Antibody replacements against macrophage migration inhibitory factor

The target is macrophage migration inhibitory factor from Spirochaetales: MPFISVTIGQKLNSAEKEKLKAELGRLITIIPGKTEPDLIVHIQDSGAVYMGGTETPSVYIDLRVYTKTKEDAKKTFTKKLFDFITAEYGIKPDRQYLTISEYENWGYDGEFH

The starting antibody Fv, with its heavy (H:) and light (L:) chains each numbered sequentially: VH: QVQLQHSGGGLEQPGGSLRISCAASGFTLRYGFMSWVRQAPGKGLQWVSTINTATGNTHYADSVRGRFTVSRDTSKNMVYLQMNSLRVEDTALYYCVKASVLDDFWGQGTLVTVSS VL: DIQMTQSPATLSVSPGETVTLSCRASQSIGLLVAWYRHKAGQAPMILVSGASTLASGAPARFSGSGYGTEFTLTITSLQSEDFAVYYCLQDLSYPYTFGQGTKVEVK

Predicted structure:
């Protein structure tokens, strides 16, 4: 069960959002046992985003997963996502942050797990 | 409208050098991934190199690393492949590719022939 | 390096048939696979990305499936332009690698 929230300091049109959603759906499969049918994606492109006190475009990615995952998978996911964001939106690597949180418990299918 | 126009190519001797070029139109090279893919006669497709045009970071197939250099000129919207220390097995049709998650755009290719 | 192995090497079929092409990765690649059609004298054309997402401009008769190491491309109601060579490509890690190709030829 994964959740990805992307806070991006520039407005995205529908096609740009669709590309980001599609790439996240592809890349989440790098994490063992995670697939797009179980993934929630949130894209926040409407707020003011400051990094280092400036509005120069930046991005924060919040990946949350149910249970511990392999470190090599997390590294590969992170690298590919950072490269995608640089290539598609021109946001420099030093203005991209990502956190990964692993949870012992997750609510899904109407139950606590 | 995305278009990729090839130039360069031709005949070279083993150990020689050649530069092939790809002119992009319909999009800016300030961002994106650009790749070279080749097909040797009677063989399948082989990925050769990729450049992240925003950062200039490059990646190469093992068979060409140290001999080929991919580069870009964002002011001219050009991608280049500098091919040094050419070998007979480098003979191929070379494609320039704008790679994306949902879309690819391919040039028509330029032929490089390496023979003595 | 990740090896991509396609089967069969050659497939002889008649127009209007349904065919299924296979691609196997030497390690798990999730959904990081694309399929291409390559007709002689033309640039390769992307058909499917992300294992199952139909590419823009690809005909609806193409569909892909798979996850991890096993992937398929299905062509329903094969047309004359579909007699070509088909490649799978992995983009999980450098070097990116194509399969060796499956030639689809008229019976």
């Amino acid at each position: 069960m994964p959740f990805i929230s992307v806070t991006i300091g520039q407005k995205l049109n529908s096609a740009e959002k669709e590309k980001l959603k599609a790439e996240l759906g592809r890349l989440i499969t790098i994490i063992p046992g995670k697939t797009e049918p179980d993934l929630i994606v949130h894209i926040q492109d409407s707020g003011a985003v400051y990094m280092g006190g400036t509005e120069t475009p930046s991005v924060y990615i919040d990946l949350r997963v149910y249970t511990k995952t392999k470190e090599d998978a997390k590294k590969t996911f992170t690298k590919k996502l950072f490269d995608f964001i640089t290539a598609e939106y021109g946001i420099k690597p030093d203005r991209q942050y990502l956190t990964i949180s692993e949870y012992e418990n997750w609510g899904y299918d109407g139950e606590f797990h | 409208q995305v278009q990729l126009q090839h130039s360069g190519g031709g005949l070279e001797q083993p150990g020689g050098s050649l530069r092939i070029s790809c002119a992009a139109s319909g999009f800016t090279l300030r961002y994106g991934f650009m790749s070279w893919v080749r097909q040797a006669p009677g063989k399948g497709l082989q990925w050769v190199s990729t450049i992240n045009t925003a950062t200039g970071n490059t990646h190469y197939a093992d068979s060409v690393r140290g001999r080929f250099t991919v580069s870009r000129d964002t002011s001219k919207n050009m991608v280049y492949l500098q091919m040094n220390s050419l070998r007979v097995e480098d003979t191929a049709l070379y494609y320039c590719v704008k790679a994306s998650v949902l879309d690819d755009f391919w040039g028509q290719g330029t032929l490089v022939t390496v023979s003595s | 390096d990740i090896q991509m192995t396609q089967s069969p090497a050659t497939l002889s079929v008649s127009p209007g048939e349904t065919v299924t092409l296979s691609c196997r990765a030497s390690q798990s690649i999730g959904l990081l696979v694309a399929w291409y059609r390559h007709k002689a004298g033309q640039a390769p054309m992307i058909l499917v990305s992300g294992a199952s997402t139909l590419a823009s401009g690809a005909p609806a008769r193409f569909s892909g499936s798979g996850y991890g190491t096993e992937f398929t491309l299905t062509i329903t109601s094969l047309q004359s332009e579909d007699f070509a060579v088909y490649y799978c490509l992995q983009d999980l890690s450098y070097p990116y690698t194509f399969g060796q190709g499956t030639k689809v030829e008229v019976k």

Every structure and binding effect here is a computer prediction, presumably a reasonable guess, and none has been measured.

1. Would L:D91P tighten or loosen the grip on the target? Loosen it badly, the prediction says. In the parent, meaning the best design so far, L:Asp91 of CDR-L3 forms a salt bridge with the target's Arg26, and its backbone hydrogen-bonds to the target's Lys80. Proline has no charge and constrains the backbone, so it could upset both interactions. The candidate cannot be placed on the target with confidence and is dropped.

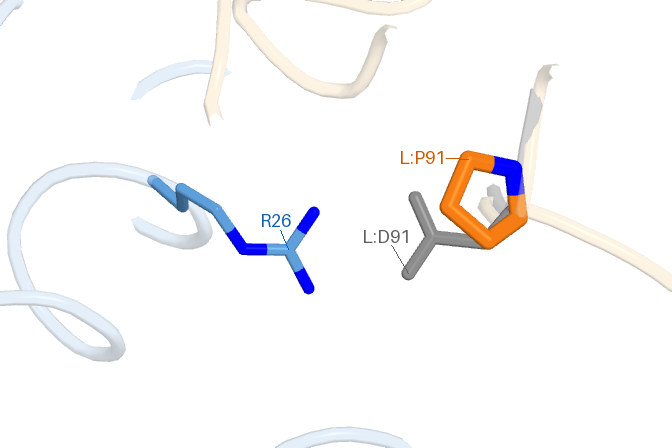
L:D91P laid onto the parent's pose near Arg26, with the old side chain in gray, the new one in orange and target residues in blue. These views use one predicted model apiece and draw its polar contacts as dashes; the text goes by what most predictions agree on, which may be fewer bonds.

2. Which way does L:G30Y shift affinity? Neither way; predicted affinity is about unchanged. L:Gly30 in CDR-L1 only grazes the target's Thr29, whereas tyrosine rests against both Thr29 and Ile30. The framework residue L:Tyr67 also gains a hydrogen bond to the Thr29 backbone, but L:Leu92 loses its packing on Ile30. The gains and costs may simply cancel, and the parent stays.

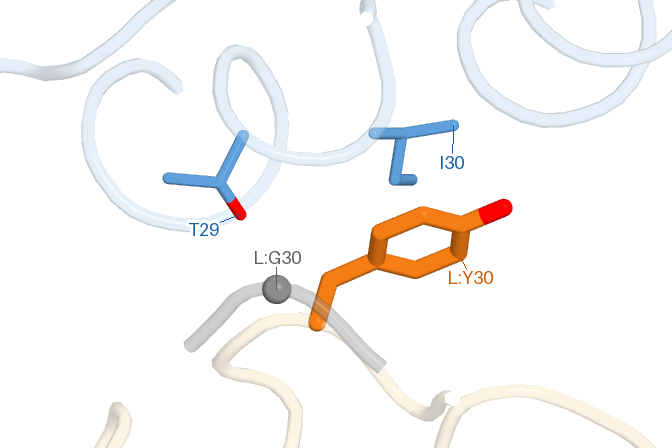
L:G30Y beside the target's Thr29 and Ile30.

3. Does L:D91T disrupt the association with the target? Yes, severely in the model, which finds no reliable binding pose. Threonine is polar and much easier on a backbone than proline, yet it does no better. Neither can supply the negative charge that L:Asp91 offers the target's Arg26, which points to the salt bridge as the important loss. Aspartate is retained.

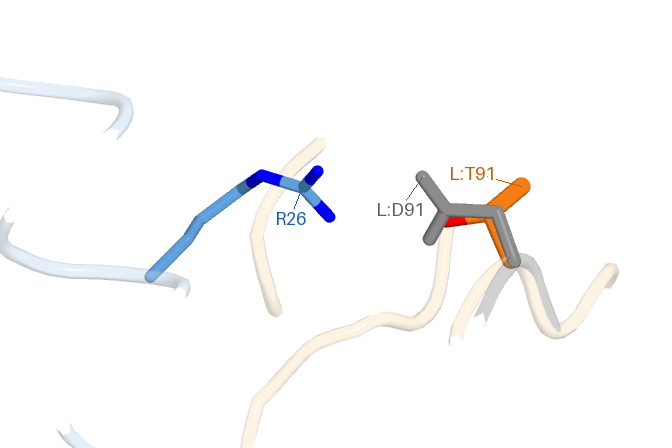
L:D91T laid onto the parent's pose near the target's Arg26.

4. Does L:L92I weaken or strengthen the association? It is predicted to weaken it greatly. L:Leu92 in CDR-L3 packs against the target's Ile30 in the parent, while the candidate has no dependable placement. Isoleucine matches leucine in size and greasiness and differs only in where it branches. The contacts do not explain so large a penalty for so modest a replacement, and it is discarded.

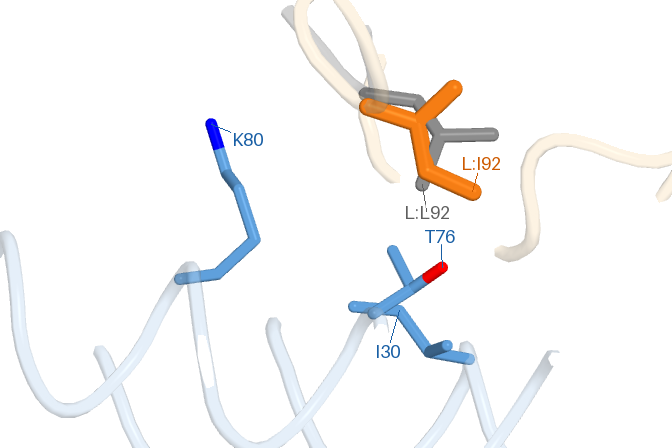
L:L92I with the target's Ile30, Thr76 and Lys80.

5. Is the candidate with H:V101H and L:Y96W worse at binding than the parent? Yes, it is computed to be far worse. H:Val101 in CDR-H3 lies against the target's Glu23 and Phe84, and L:Tyr96 in CDR-L3 hydrogen-bonds to its Lys80. Histidine is larger and more polar than valine, and tryptophan adds bulk while giving up tyrosine's hydroxyl. No trustworthy pose emerges, and either replacement could be responsible. Neither is kept.

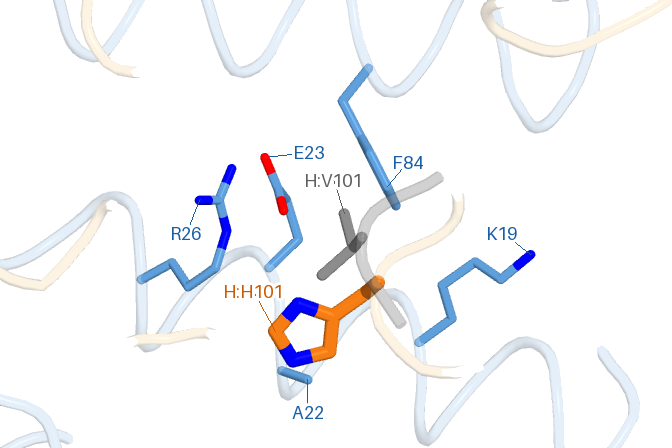
H:V101H among the target's Lys19, Ala22, Glu23, Arg26 and Phe84.

6. Would L:G30F tighten or loosen the grip? Tighten it, according to the model. Where L:Gly30 hardly reaches the target's Thr29, phenylalanine packs on Thr29 and Ile30, while L:Leu92 gives up its own contact with Ile30. An aromatic ring is a reasonable cover for this partly nonpolar stretch of helix. Tyrosine makes the same contacts without benefit, though, so perhaps its hydroxyl carries a cost that the contacts do not reveal. This candidate becomes the parent.

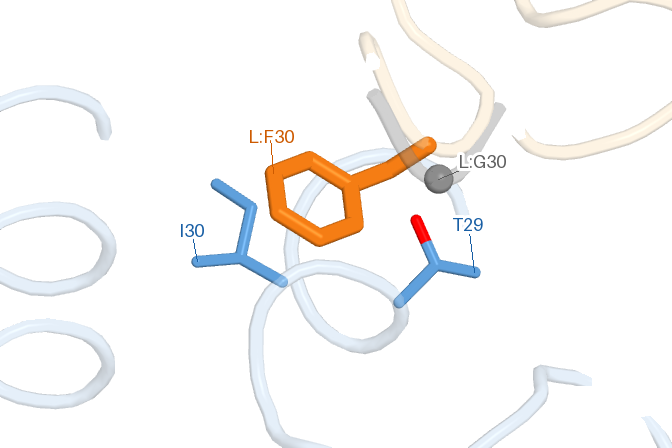
L:G30F beside the target's Thr29 and Ile30.

7. In which direction does H:Y31K move affinity? Steeply downward, by prediction. H:Tyr31 in CDR-H1 lies across the target's Glu88, Tyr89 and Gly90, where a helix gives way to a loop. Lysine could in principle pair with the glutamate, but the candidate has no convincing pose. A broad ring probably suits this surface better than a flexible, charged chain, so tyrosine stays.

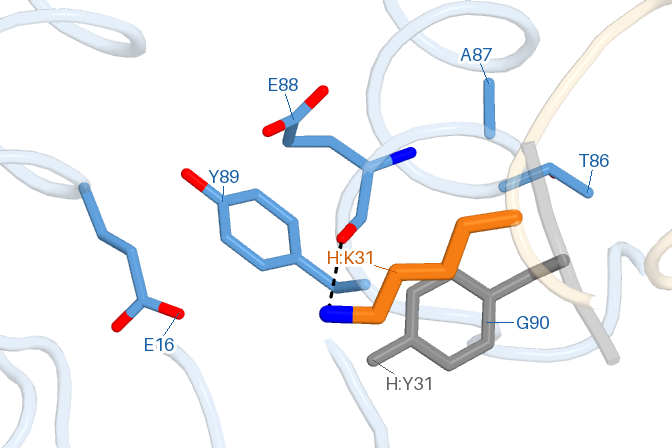
H:Y31K near the target's Glu16, Thr86, Ala87, Glu88, Tyr89 and Gly90.

8. Does L:L92S disrupt the association? Yes, the predicted disruption is large, leaving the binding pose uncertain. In the current parent, L:Leu92 only brushes the target's Thr76 and Lys80, so there is little direct contact for a small, polar serine to lose. Leucine may help hold CDR-L3 in shape next to L:Asp91, although the contacts cannot establish that. The replacement is set aside.

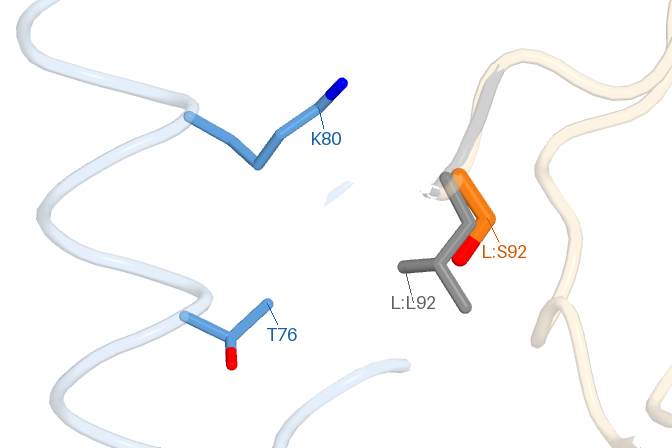
L:L92S laid onto the parent's pose near the target's Thr76 and Lys80.

9. Does L:L31S weaken or strengthen the association? It strengthens it greatly in the prediction. L:Leu31 in CDR-L1 just packs on the target's Thr29. Serine keeps that contact and hydrogen-bonds to Thr29 itself and to the backbone of Thr29 and Ile30, suggesting that a small hydroxyl side chain satisfies polar groups that leucine merely covers. The wider interface shifts too: L:Phe30 reaches the target's Asp72, and H:Asn52 and H:Ala54 settle on Ala87. Meanwhile H:Phe33 leaves Asp83, H:Thr55 leaves Pro93, and H:Ser100 loses a hydrogen bond to Lys19. This is the new parent.

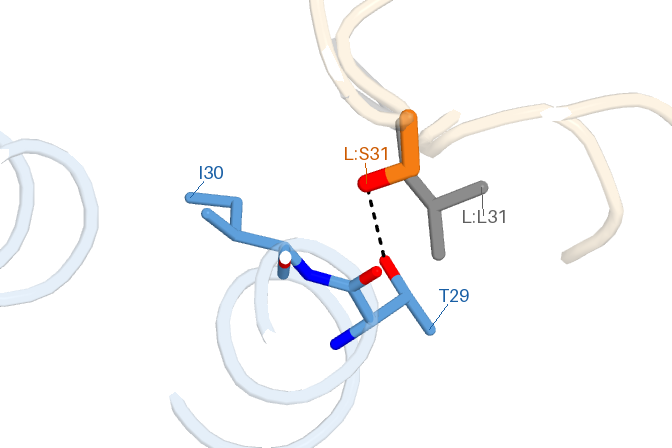
L:L31S with the target's Thr29 and Ile30, the old binder laid onto the new pose.

10. Is the L:L32W candidate a worse binder than the parent? Yes, it is expected to be much worse. L:Leu32 in CDR-L1 packs against the target's Ile30 and Lys80, spanning two helical stretches. With tryptophan, the model cannot settle on a pose. The large, rigid indole plausibly overfills a space that leucine fits, so leucine remains.

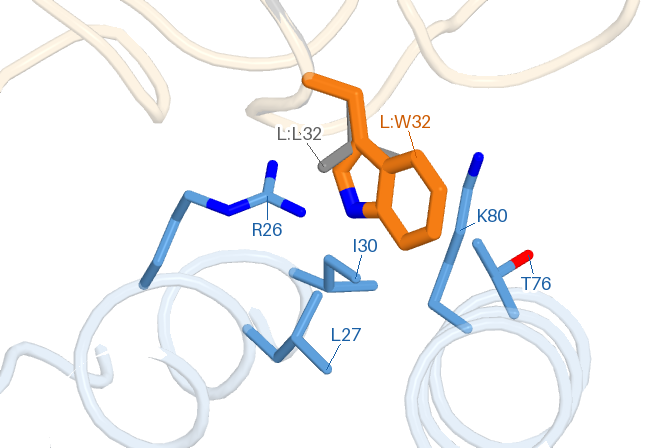
L:L32W laid onto the parent's pose among the target's Arg26, Leu27, Ile30, Thr76 and Lys80.

11. Would L:L92V tighten or loosen the grip? Likely neither, as modelled. L:Leu92 now hydrogen-bonds through its backbone to the target's Lys80. Valine only skims Thr76 and Lys80, but L:Tyr96 picks up a hydrogen bond to Lys80, which may compensate. Valine branches next to the backbone just as isoleucine does, so branching alone cannot account for the L:L92I result, though that candidate has a different parent. With no gain, leucine is kept.

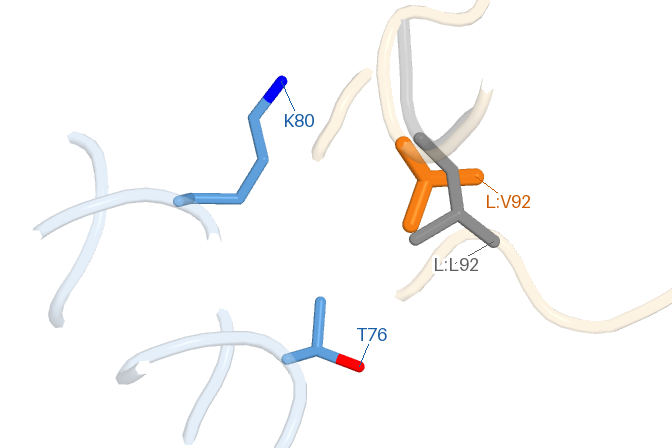
L:L92V near the target's Thr76 and Lys80.

12. Which way does H:T55E shift affinity? Downward; predicted affinity drops. H:Thr55 in CDR-H2 makes only glancing contact with the target's Thr86. Glutamate packs on Thr86 and forms a salt bridge with the target's Lys92, but neighboring H:Ala54 comes off Ala87. A salt bridge at the edge of an interface competes with water and may be worth less than the packing it displaces. The parent is unchanged.

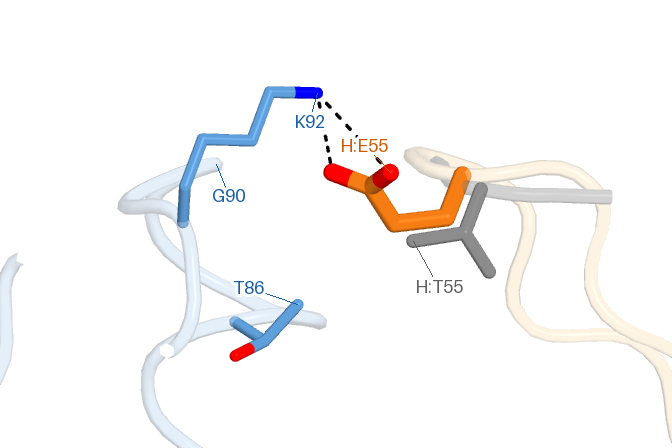
H:T55E near the target's Thr86, Gly90 and Lys92.

13. Does combining H:V101Y with L:G50Y disrupt the association? Yes, heavily, the model predicts. H:Val101 packs on the target's Ala22, Glu23 and Phe84; tyrosine retains only Phe84 and adds a backbone hydrogen bond to Arg26. In CDR-L2, L:Gly50 scarcely meets Arg26 and Thr29, while tyrosine hydrogen-bonds to Glu23 and packs on Arg26 and Leu27. Other packing appears and H:Lys98 moves away from the like-charged Lys19, but H:Asn52 and H:Ala54 both lose Ala87. Two new rings against one helix may force a poorer overall fit. Neither can be blamed alone, and both are dropped.

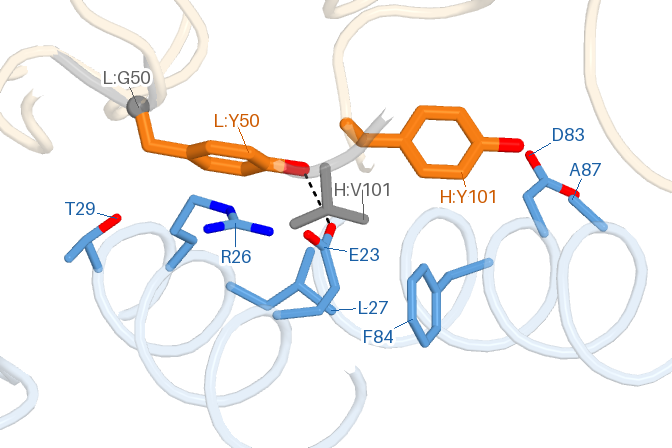
H:V101Y and L:G50Y with the target's Glu23, Arg26, Leu27, Thr29 and Phe84, the old binder laid onto the new pose.

14. Does the pair L:D91R and L:L92F weaken or strengthen the association? It weakens it sharply in the calculation, with no credible pose. In the parent, both positions make backbone hydrogen bonds to the target's Lys80, and L:Asp91 pairs with its Arg26. Arginine would put a positive charge beside those positive residues, while phenylalanine adds bulk next door. Charge reversal fits the earlier results at L:Asp91, but the two effects cannot be separated. The candidate is discarded.

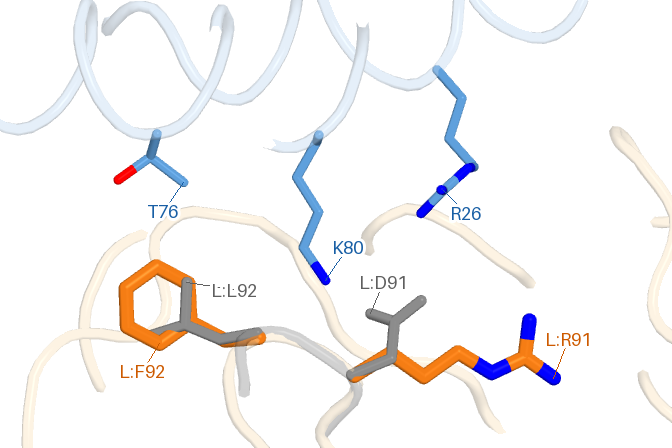
L:D91R and L:L92F laid onto the parent's pose near the target's Arg26, Thr76 and Lys80.

15. Does the H:G32L candidate bind worse than the parent? Yes, far worse by prediction. H:Gly32 in CDR-H1 makes a backbone-to-backbone hydrogen bond with the target's Ala87, and leucine preserves it, so the contacts leave the drop unexplained. Glycine may permit a close approach or a loop conformation that is strained once a side chain is added. It stays in place.

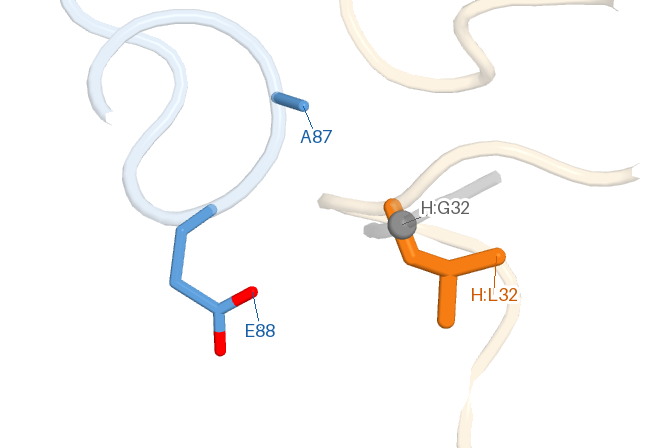
H:G32L beside the target's Ala87 and Glu88.

16. Would H:A54T together with H:S100E tighten or loosen the grip? Tighten it, the prediction says. H:Ala54 in CDR-H2 packs on the target's Ala87; threonine does the same and adds a hydrogen bond to the Ala87 backbone. H:Ser100 in CDR-H3 has no consistent target contact, whereas glutamate forms a salt bridge with the target's Lys19, possibly offsetting repulsion from nearby H:Lys98. H:Val101 gains Arg26 but loses Phe84, and H:Tyr31 and H:Asn52 lose packing on Ala87. Both replacements make chemical sense, but neither is tested alone, and they are carried forward together.

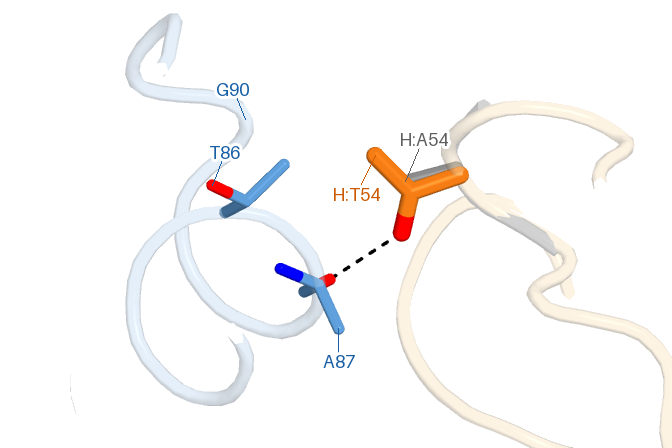
H:A54T beside the target's Thr86, Ala87 and Gly90.

The best design overall carries L:G30F, L:L31S, H:A54T and H:S100E, has a confidently modelled interface, and is predicted to bind far better than the starting antibody: VH: QVQLQHSGGGLEQPGGSLRISCAASGFTLRYGFMSWVRQAPGKGLQWVSTINTTTGNTHYADSVRGRFTVSRDTSKNMVYLQMNSLRVEDTALYYCVKAEVLDDFWGQGTLVTVSS VL: DIQMTQSPATLSVSPGETVTLSCRASQSIFSLVAWYRHKAGQAPMILVSGASTLASGAPARFSGSGYGTEFTLTITSLQSEDFAVYYCLQDLSYPYTFGQGTKVEVK

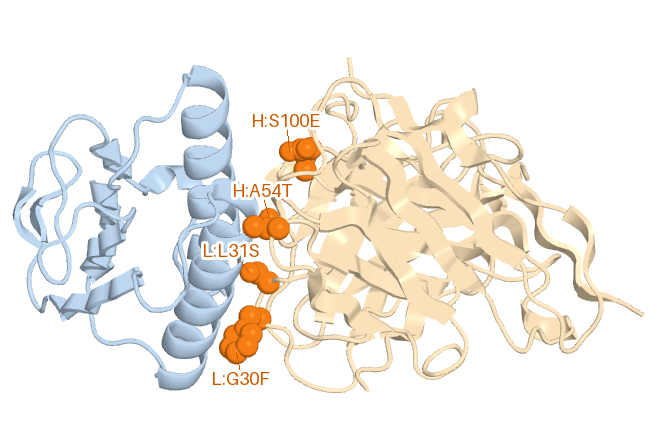
The final complex, with the target in pale blue, the binder in pale orange and side chains that differ from the start as orange spheres.

So what does this target want from a binder? At its basic residues, the predictions favor negative charge: L:Asp91 facing the target's Arg26, and possibly H:Glu100 facing Lys19, with the CDR-L3 backbone engaging Lys80. Around the target's Thr29 and Ile30, they favor a small hydrogen-bonding serine at L:31, phenylalanine over tyrosine at L:30, and a medium-sized leucine at L:32.

At the target's Ala87 to Gly90, they favor the ring of H:Tyr31 and a glycine at H:32, with H:Thr54 as a plausible partner for the Ala87 backbone. Compact H:Val101 appears to suit the helix bearing Ala22 and Glu23, although its alternatives are tested only in pairs.

The predictions argue against removing the charge at L:91, adding bulk at L:32 or H:32, trading H:Tyr31 for lysine, and reaching for the target's Lys92 with glutamate at H:55. L:92 calls for caution, since valine is the only tested replacement tolerated there. New contacts alone are a poor guide, because several candidates gain them with no predicted improvement in binding.